Nanobody mutations against an SH3b domain-containing protein

The target is an SH3b domain-containing protein from Streptomycetaceae.

Target sequence: MTDSITTRDTRDDGTQDTTATEAAVLALAAVSYPVVAQVNVRSGPGTSYAKVGTLAAGSMVTIGCQTPGQTVVGPLGTSNVWDRIGSGRYVSDTYVRTGSDGYVAPRC

Starting nanobody: QVQLVESGGGLVQAGDSLRLSCAASGRTSSLVVTAWFRQAPGKEREFVAAIRWIGGSTYYADSVRGRFTISKDNAKNTVNLRMNSLKSEDTAIYYCAALVYPYLGPDGPDWKKFYWGQGTQVTVSS

This is the structural model for those sequences.
């Protein structure tokens, strides 16, 4: 058992604190993409979910995961892919310039 | 939820090459980044190299840049570290680590879980 590797000796494993050795891994994970037009932020992957905010054109988002949902016709085309950018925060991929037709993040 | 097993360590001479592998199992669809760290006796663990699963972006510590190459095999859920021009300073236990996507916070990813392998010893004799 490699206890020093798998355990942070803290009582709150929900903490976002990272060790210095983990910072490079987190930086690589934090790829962000621009929103190309004002877009509603939804609580789930569809326009029937509650609007929880808006993002202006030029806003940068980090996509944590992507999931199929409601089909949207947007400025970058038509797609059923939704980008999860935070807890309860989804935007249609048709507003996010990833430079790719495929997924750029793990499936949710 | 993700298990990592390192392999490929051993005893080699300075100037030799060695290939480490890190095989992931479990919920591998959640993998975001897999990285190598190392820890020499009496020293703190240090970052070596990392690769992003989607897109394949890589990052290296300055001490290994140009000598080590990290790569991945999506079909096998395996990350490899090719270590060329090994030096005695590369002697360490090498650990595979993975960042998975278990949770997002209000302002983006909230990385609560790092998964670590057991380590594999690399010894470089002069």
């Amino acid at each position: 058992m490699t206890d020093s590797i798998t355990t942070r000796d803290t009582r709150d494993d929900g903490t976002q604190d990272t060790t210095a050795t983990e910072a490079a891994v987190l930086a690589l994970a934090a790829v962000s993409y621009p929103v190309v037009a004002q877009v509603n932020v939804r609580s789930g992957p569809g326009t029937s979910y509650a609007k929880v905010g808006t993002l202006a054109a030029g806003s940068m988002v980090t996509i944590g995961c992507q999931t199929p949902g409601q089909t949207v016709v947007g400025p970058l085309g038509t797609s059923n892919v939704w980008d999860r950018i935070g807890s309860g925060r989804y935007v249609s991929d048709t507003y996010v310039r990833t430079g790719s037709d495929g997924y750029v993040a793990p499936r949710c | 939820q993700v298990q990592l097993v390192e392999s490929g360590g051993g005893l080699v001479q300075a100037g030799d090459s060695l290939r480490l592998s890190c095989a992931a199992s479990g919920r591998t669809s959640s993998l975001v980044v897999t990285a190598w760290f190392r820890q020499a006796p009496g020293k703190e663990r240090e970052f070596v190299a990392a690769i992003r699963w989607i897109g394949g972006s890589t990052y290296y510590a300055d001490s290994v840049r140009g000598r080590f190459t990290i790569s991945k095999d999506n079909a096998k859920n395996t990350v490899n570290l090719r270590m060329n021009s090994l030096k005695s300073e590369d002697t360490a236990i090498y650990y595979c680590a993975a960042l998975v996507y278990p949770y997002l916070g209000p302002d983006g990813p909230d990385w609560k879980k790092f998964y670590w392998g057991q380590g594999t010893q690399v010894t470089v004799s002069s």

All structures and binding effects described here are computed predictions, not measurements.

The first variant puts arginine in place of both Tyr101 and Gly108 in the nanobody's CDR3 loop (numbering is sequential along each chain). Tyr101 rests against target Gly64 and Cys65, while Gly108 grazes target Ile85 and Gly86. When the pair is modeled, the complex is destabilized. No reliable binding arrangement emerges, and neither mutation can be blamed alone. The starting design remains the baseline.

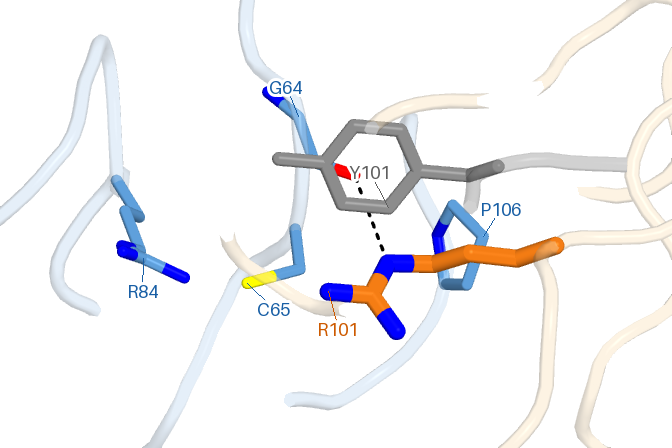
Arginine in place of Tyr101 near target Gly64, Cys65, Arg84 and Pro106, with the old side chain gray, the new one orange and target residues blue. Throughout, dashed lines are the polar contacts of just the one model drawn; the description keeps to bonds found in a majority of the models.

Next comes tyrosine in place of CDR3's Leu104, which lies against target Gly64, Arg84, Ile85 and Gly86. This variant is predicted to bind about as tightly as the baseline, which stays. The nanobody shifts, and Tyr104 keeps only the Gly64 contact. Nanobody Gly105 and Pro109 also lose contacts, so the contacts alone do not explain the tie.

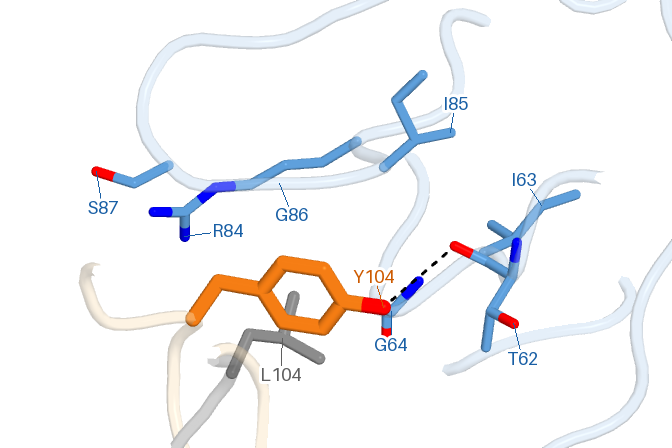
Tyrosine in place of Leu104 near target Gly64, Arg84, Ile85 and Gly86, with the old binder overlaid on the new pose.

Another variant combines lysine in place of Arg52 with arginine in place of Gly108. Arg52, in CDR2, hydrogen-bonds to the backbone of target Val104, while Gly108 skims target Ile85 and Gly86. The predicted interaction loses strength against the baseline, and the nanobody's placement becomes uncertain. The shorter lysine may miss that bond, but Arg108 could equally be responsible.

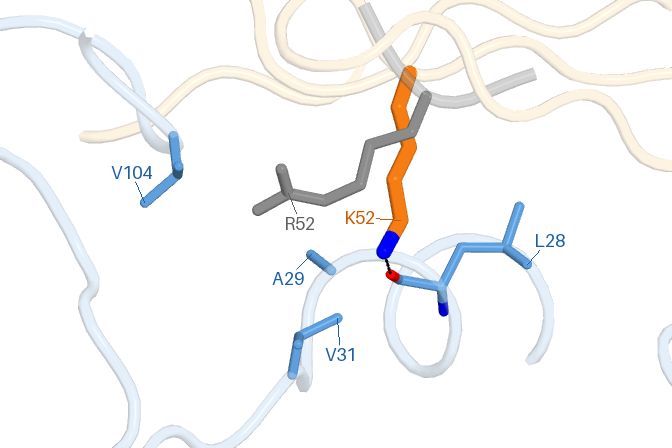
Lysine in place of Arg52 near target Leu28, Ala29, Val31 and Val104.

Arginine goes in place of CDR3's Gly105, whose backbone hydrogen-bonds to that of target Ser87. Judged against the baseline, the predicted hold is neither firmer nor looser, and glycine stays. The nanobody moves, Arg105 finds no lasting partner, and nanobody Pro109 leaves target Thr62. The backbone bond appears dispensable.

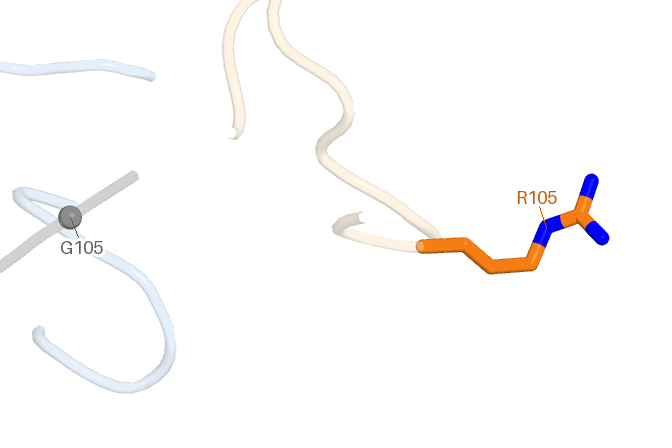
Arginine in place of Gly105, with the old binder overlaid on the new pose.

Further along CDR3, phenylalanine goes in place of Trp111, which touches target Ala29. When this is modeled, the complex is essentially unaffected, and tryptophan stays. Phe111 meets target Leu26, Ala29 and Ala30, while nanobody Phe47 loses target Ala24. A smaller nonpolar ring seems adequate on this greasy patch.

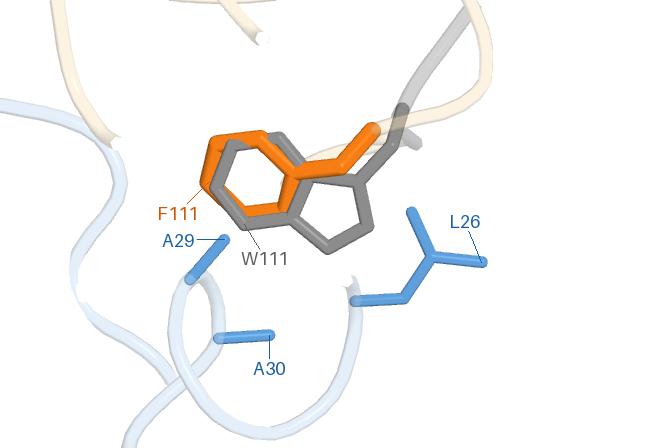
Phenylalanine in place of Trp111 near target Leu26, Ala29 and Ala30.

Glutamate in place of Leu104 brings a negative charge to the spot where leucine meets target Gly64 and Arg84 through Gly86. The variant is expected to bind about as tightly as the baseline and is not kept. Glu104 forms a salt bridge with target Arg84, which may just offset the loss of leucine's packing and of nanobody Pro109's contact with target Thr62.

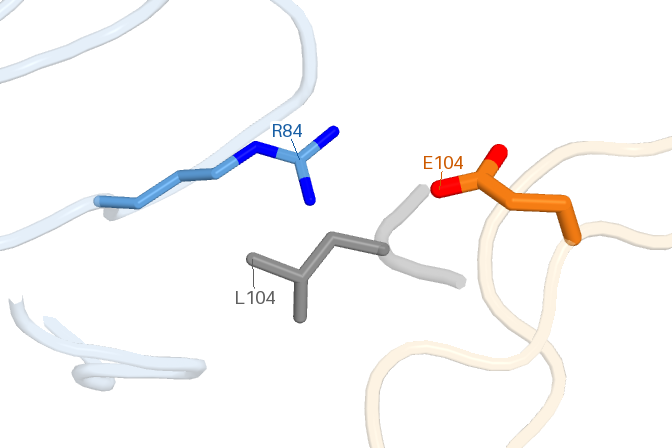
Glutamate in place of Leu104 beside target Arg84, with the old binder overlaid on the new pose.

Lysine in place of Arg52 returns, now with arginine in place of Leu104. The old residues contact, respectively, the backbone of target Val104 and the patch around target Arg84. The computed interaction loses strength against the baseline, with no dependable binding position. Repulsion from target Arg84 and a lost backbone bond are both plausible, but cannot be separated.

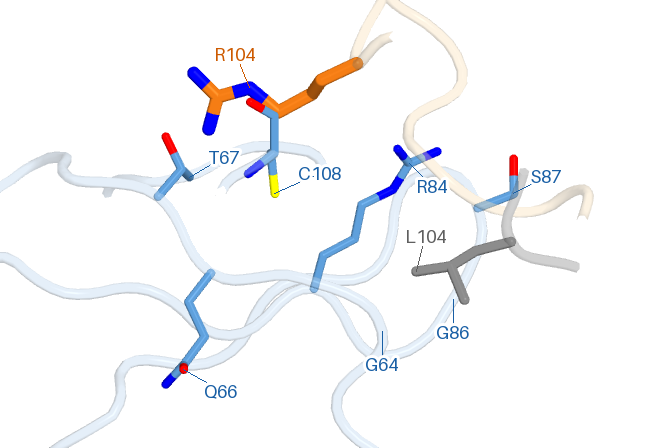
Arginine in place of Leu104 near target Gly64, Arg84, Gly86 and Ser87, with the variant overlaid on the earlier pose.

Glutamate goes in place of Tyr101, the ring lying on target Gly64 and Cys65. Judged against the baseline, the modeled hold is about the same, so tyrosine stays. The nanobody repositions, leaving Glu101 only brushing target Cys65, Arg107 and Cys108. The ring apparently brings little net benefit.

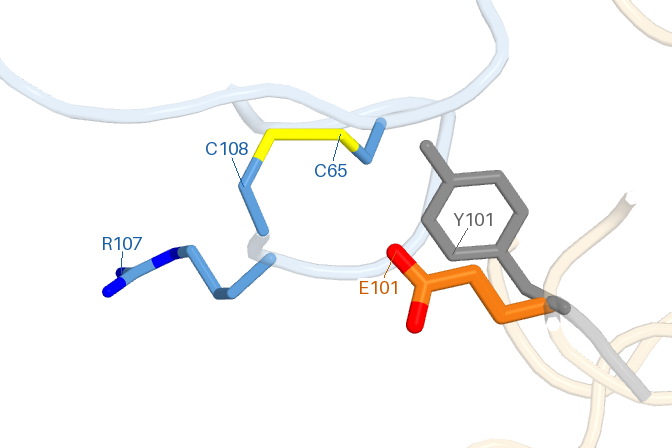
Glutamate in place of Tyr101 near target Cys65, Arg107 and Cys108, with the old binder overlaid on the new pose.

Next is leucine in place of CDR3's Phe114, which leans on target Glu22, Val25 and Leu26. When this is modeled, the complex is destabilized. The structure is too uncertain to show new contacts, but leucine may cover the target's helix less fully than a broad ring does.

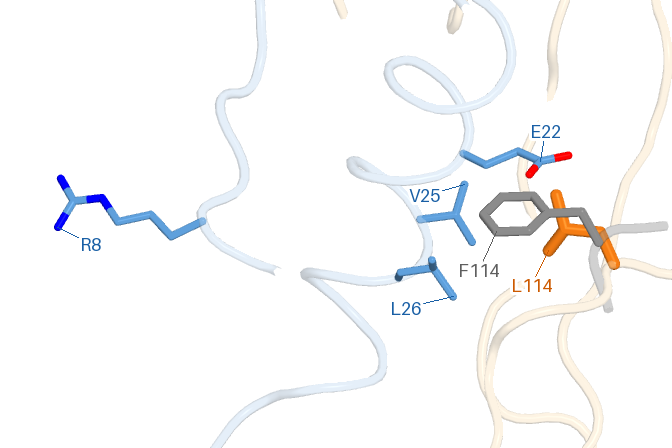
Leucine in place of Phe114 near target Glu22, Val25 and Leu26.

In CDR1, leucine goes in place of Val32, which sits against target Ala29. The variant is predicted to bind less tightly than the baseline and has no well-defined placement. Since both side chains are hydrophobic, shape is the likelier cause: the longer leucine may not fit.

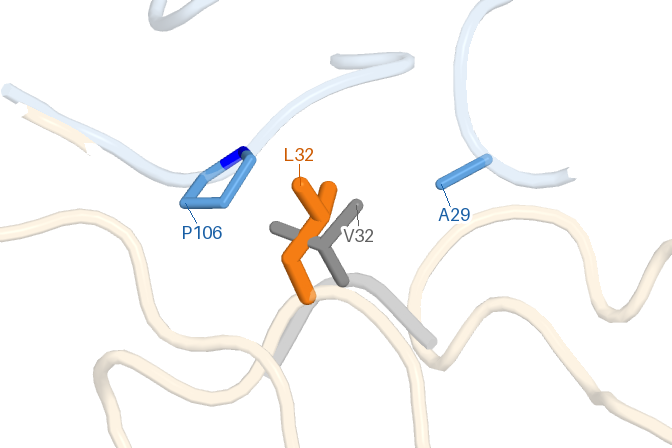
Leucine in place of Val32 near target Ala29 and Pro106.

A CDR3 variant pairs tyrosine in place of Leu99 with asparagine in place of Gly105. Leu99 touches target Val25 and Leu26, and Gly105 bonds to target Ser87. The predicted interaction keeps roughly the strength of the baseline, and neither mutation is adopted. In a shifted pose, Tyr99 meets target Leu26 and Ala29, while Asn105 has no consistent partner. Nanobody Tyr101 takes over target Arg84 from Leu104, and nanobody Pro109 and Trp111 lose contacts. The interface seems to rearrange without net gain.

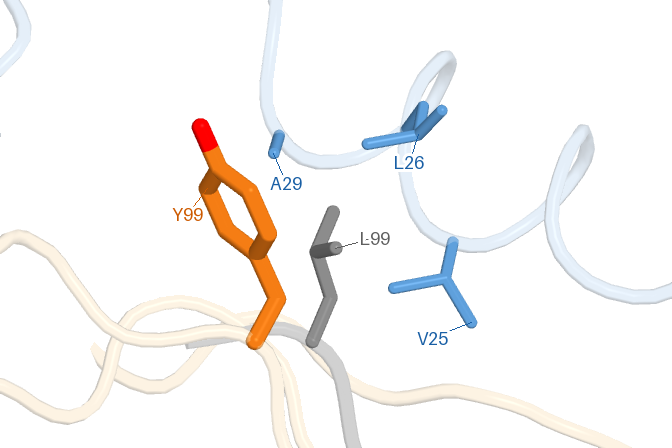
Tyrosine in place of Leu99 near target Val25, Leu26 and Ala29.

In CDR2, isoleucine goes in place of Ala50, which only just reaches target Leu28. Judged against the baseline, the predicted hold is looser, and no trustworthy arrangement appears. A light contact need not mean spare room, and isoleucine may crowd the target's helix.

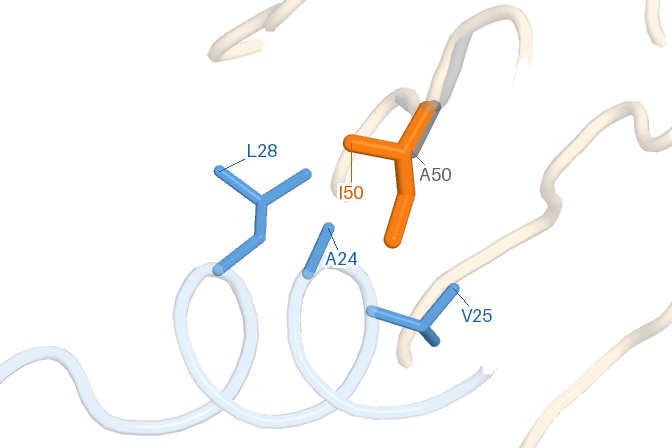
Isoleucine in place of Ala50 near target Ala24, Val25 and Leu28, with the variant overlaid on the earlier pose.

Asparagine goes in place of Tyr101, again replacing the ring on target Gly64 and Cys65. When this is modeled, the complex is greatly stabilized, and the variant becomes the baseline. Asn101 touches target Pro106 and hydrogen-bonds to the backbone of target Arg107. The nanobody shifts, bringing its Pro102 onto target Gly64 and its Trp111 onto target Thr62. A short, neutral side chain may let CDR3 settle in a way the longer ones do not.

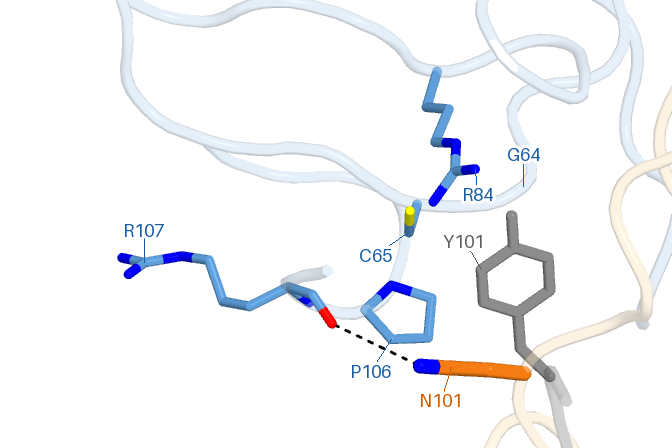
Asparagine in place of Tyr101 near target Gly64, Cys65, Pro106 and Arg107.

On this baseline, asparagine goes in place of Phe114, which now touches target Glu22 and Val25. The variant is predicted to bind far less tightly, and its position is unresolved. Taken with the leucine result, this suggests the site needs both bulk and a nonpolar surface.

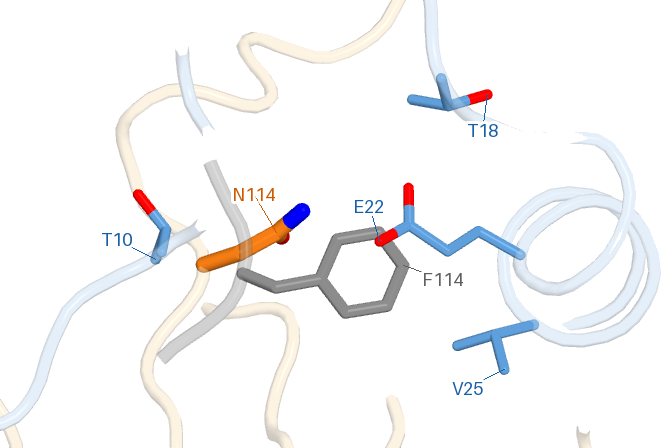
Asparagine in place of Phe114 near target Thr18, Glu22 and Val25, with the variant overlaid on the earlier pose.

Next is tyrosine in place of Trp111, which now spans target Leu26, Ala29, Ala30 and Thr62. The computed interaction loses a great deal of strength against the baseline. The nanobody shifts and Tyr111 makes no stable contact, while Asn101 leaves target Pro106 and Gly105 loses its bond to target Ser87. Phenylalanine's earlier tie suggests that either the hydroxyl suits this patch poorly or the newer pose depends more on tryptophan.

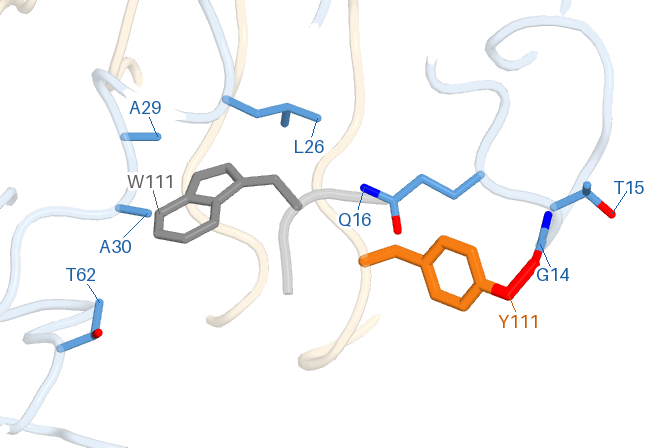
Tyrosine in place of Trp111, shown with target Leu26, Ala29, Ala30 and Thr62.

In CDR2, asparagine goes in place of Tyr59, which rests on target Ala24. Judged against the baseline, the predicted hold is firmer, so the mutation joins Asn101 in a new baseline. Asn59 hydrogen-bonds to the backbone of target Ala24 and touches target Leu28. Its compact amide probably fits the helix more precisely than the ring does.

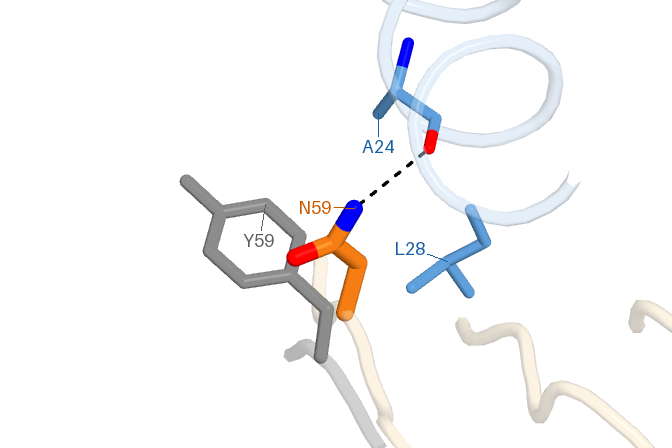
Asparagine in place of Tyr59 near target Ala24 and Leu28.

Another variant has threonine in place of Asn101 and phenylalanine in place of Leu104. In this baseline, Asn101 touches target Pro106, and Leu104 meets target Arg84 and Gly86. The variant is predicted to bind far more tightly, and both mutations are kept. The pose shifts, with Phe104 spreading over target Gly64, Cys65 and Arg84 through Ser87, and nanobody Trp111 gaining target Gly64. Thr101 merely skims target Gly64, Cys65, Pro106 and Arg107. A flat ring plausibly suits the backbone exposed by glycines, but tyrosine brings no gain there in the starting design, and neither mutation can be credited alone.

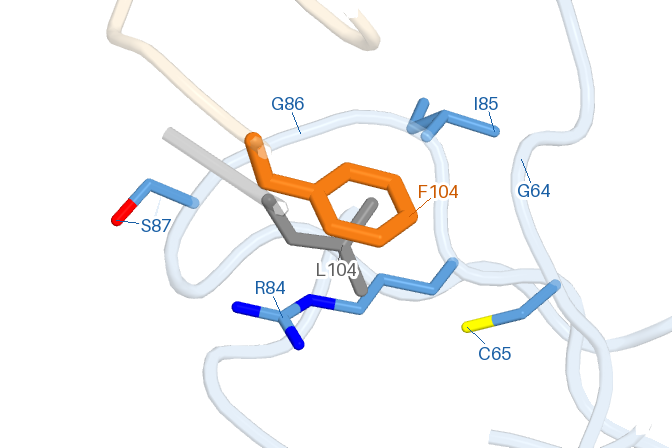
Phenylalanine in place of Leu104 near target Gly64, Cys65 and Arg84 through Ser87.

That variant is the best overall. It carries Asn59, Thr101 and Phe104, has a confidently modeled interface, and is predicted to bind far better than the starting nanobody.

Final nanobody: QVQLVESGGGLVQAGDSLRLSCAASGRTSSLVVTAWFRQAPGKEREFVAAIRWIGGSTNYADSVRGRFTISKDNAKNTVNLRMNSLKSEDTAIYYCAALVTPYFGPDGPDWKKFYWGQGTQVTVSS

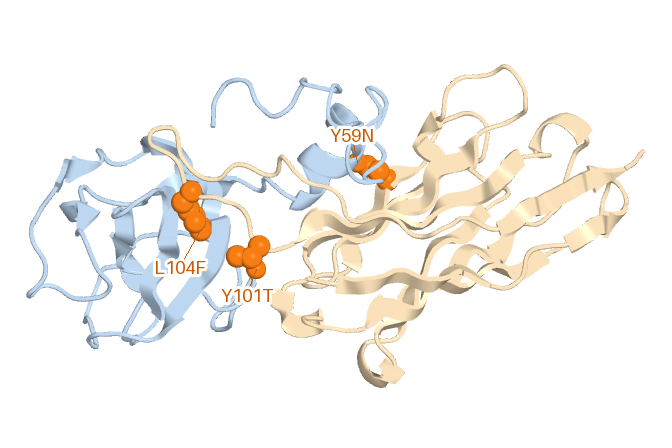
The final complex, with the target pale blue, the nanobody pale orange and side chains that differ from the start as orange spheres.

The predictions favor a binder that gives the target's helix, around Val25, Leu26, Leu28 and Ala29, a close-fitting nonpolar cover. Nanobody Val32, Val33, Ala35, Phe37, Phe47, Leu99, Trp111 and Phe114 provide it, with large nonpolar rings preferred at 111 and 114. Alongside them, polar side chains bond to the target's backbone: Asn59 to target Ala24, and Arg52 to target Leu28, Ala29 and Val104. In CDR3, the favored combination is a small, neutral, polar residue at 101 with phenylalanine at 104, lying across the target's Gly64 and Gly86 patch.

The predictions argue against extra bulk at nanobody positions 32 and 50, smaller side chains at 114, and tyrosine at 111. Adding arginine to CDR3 brings no predicted gain in any variant, and lysine at 52 appears only in weaker ones, though all those losses come from paired mutations whose separate effects are unknown.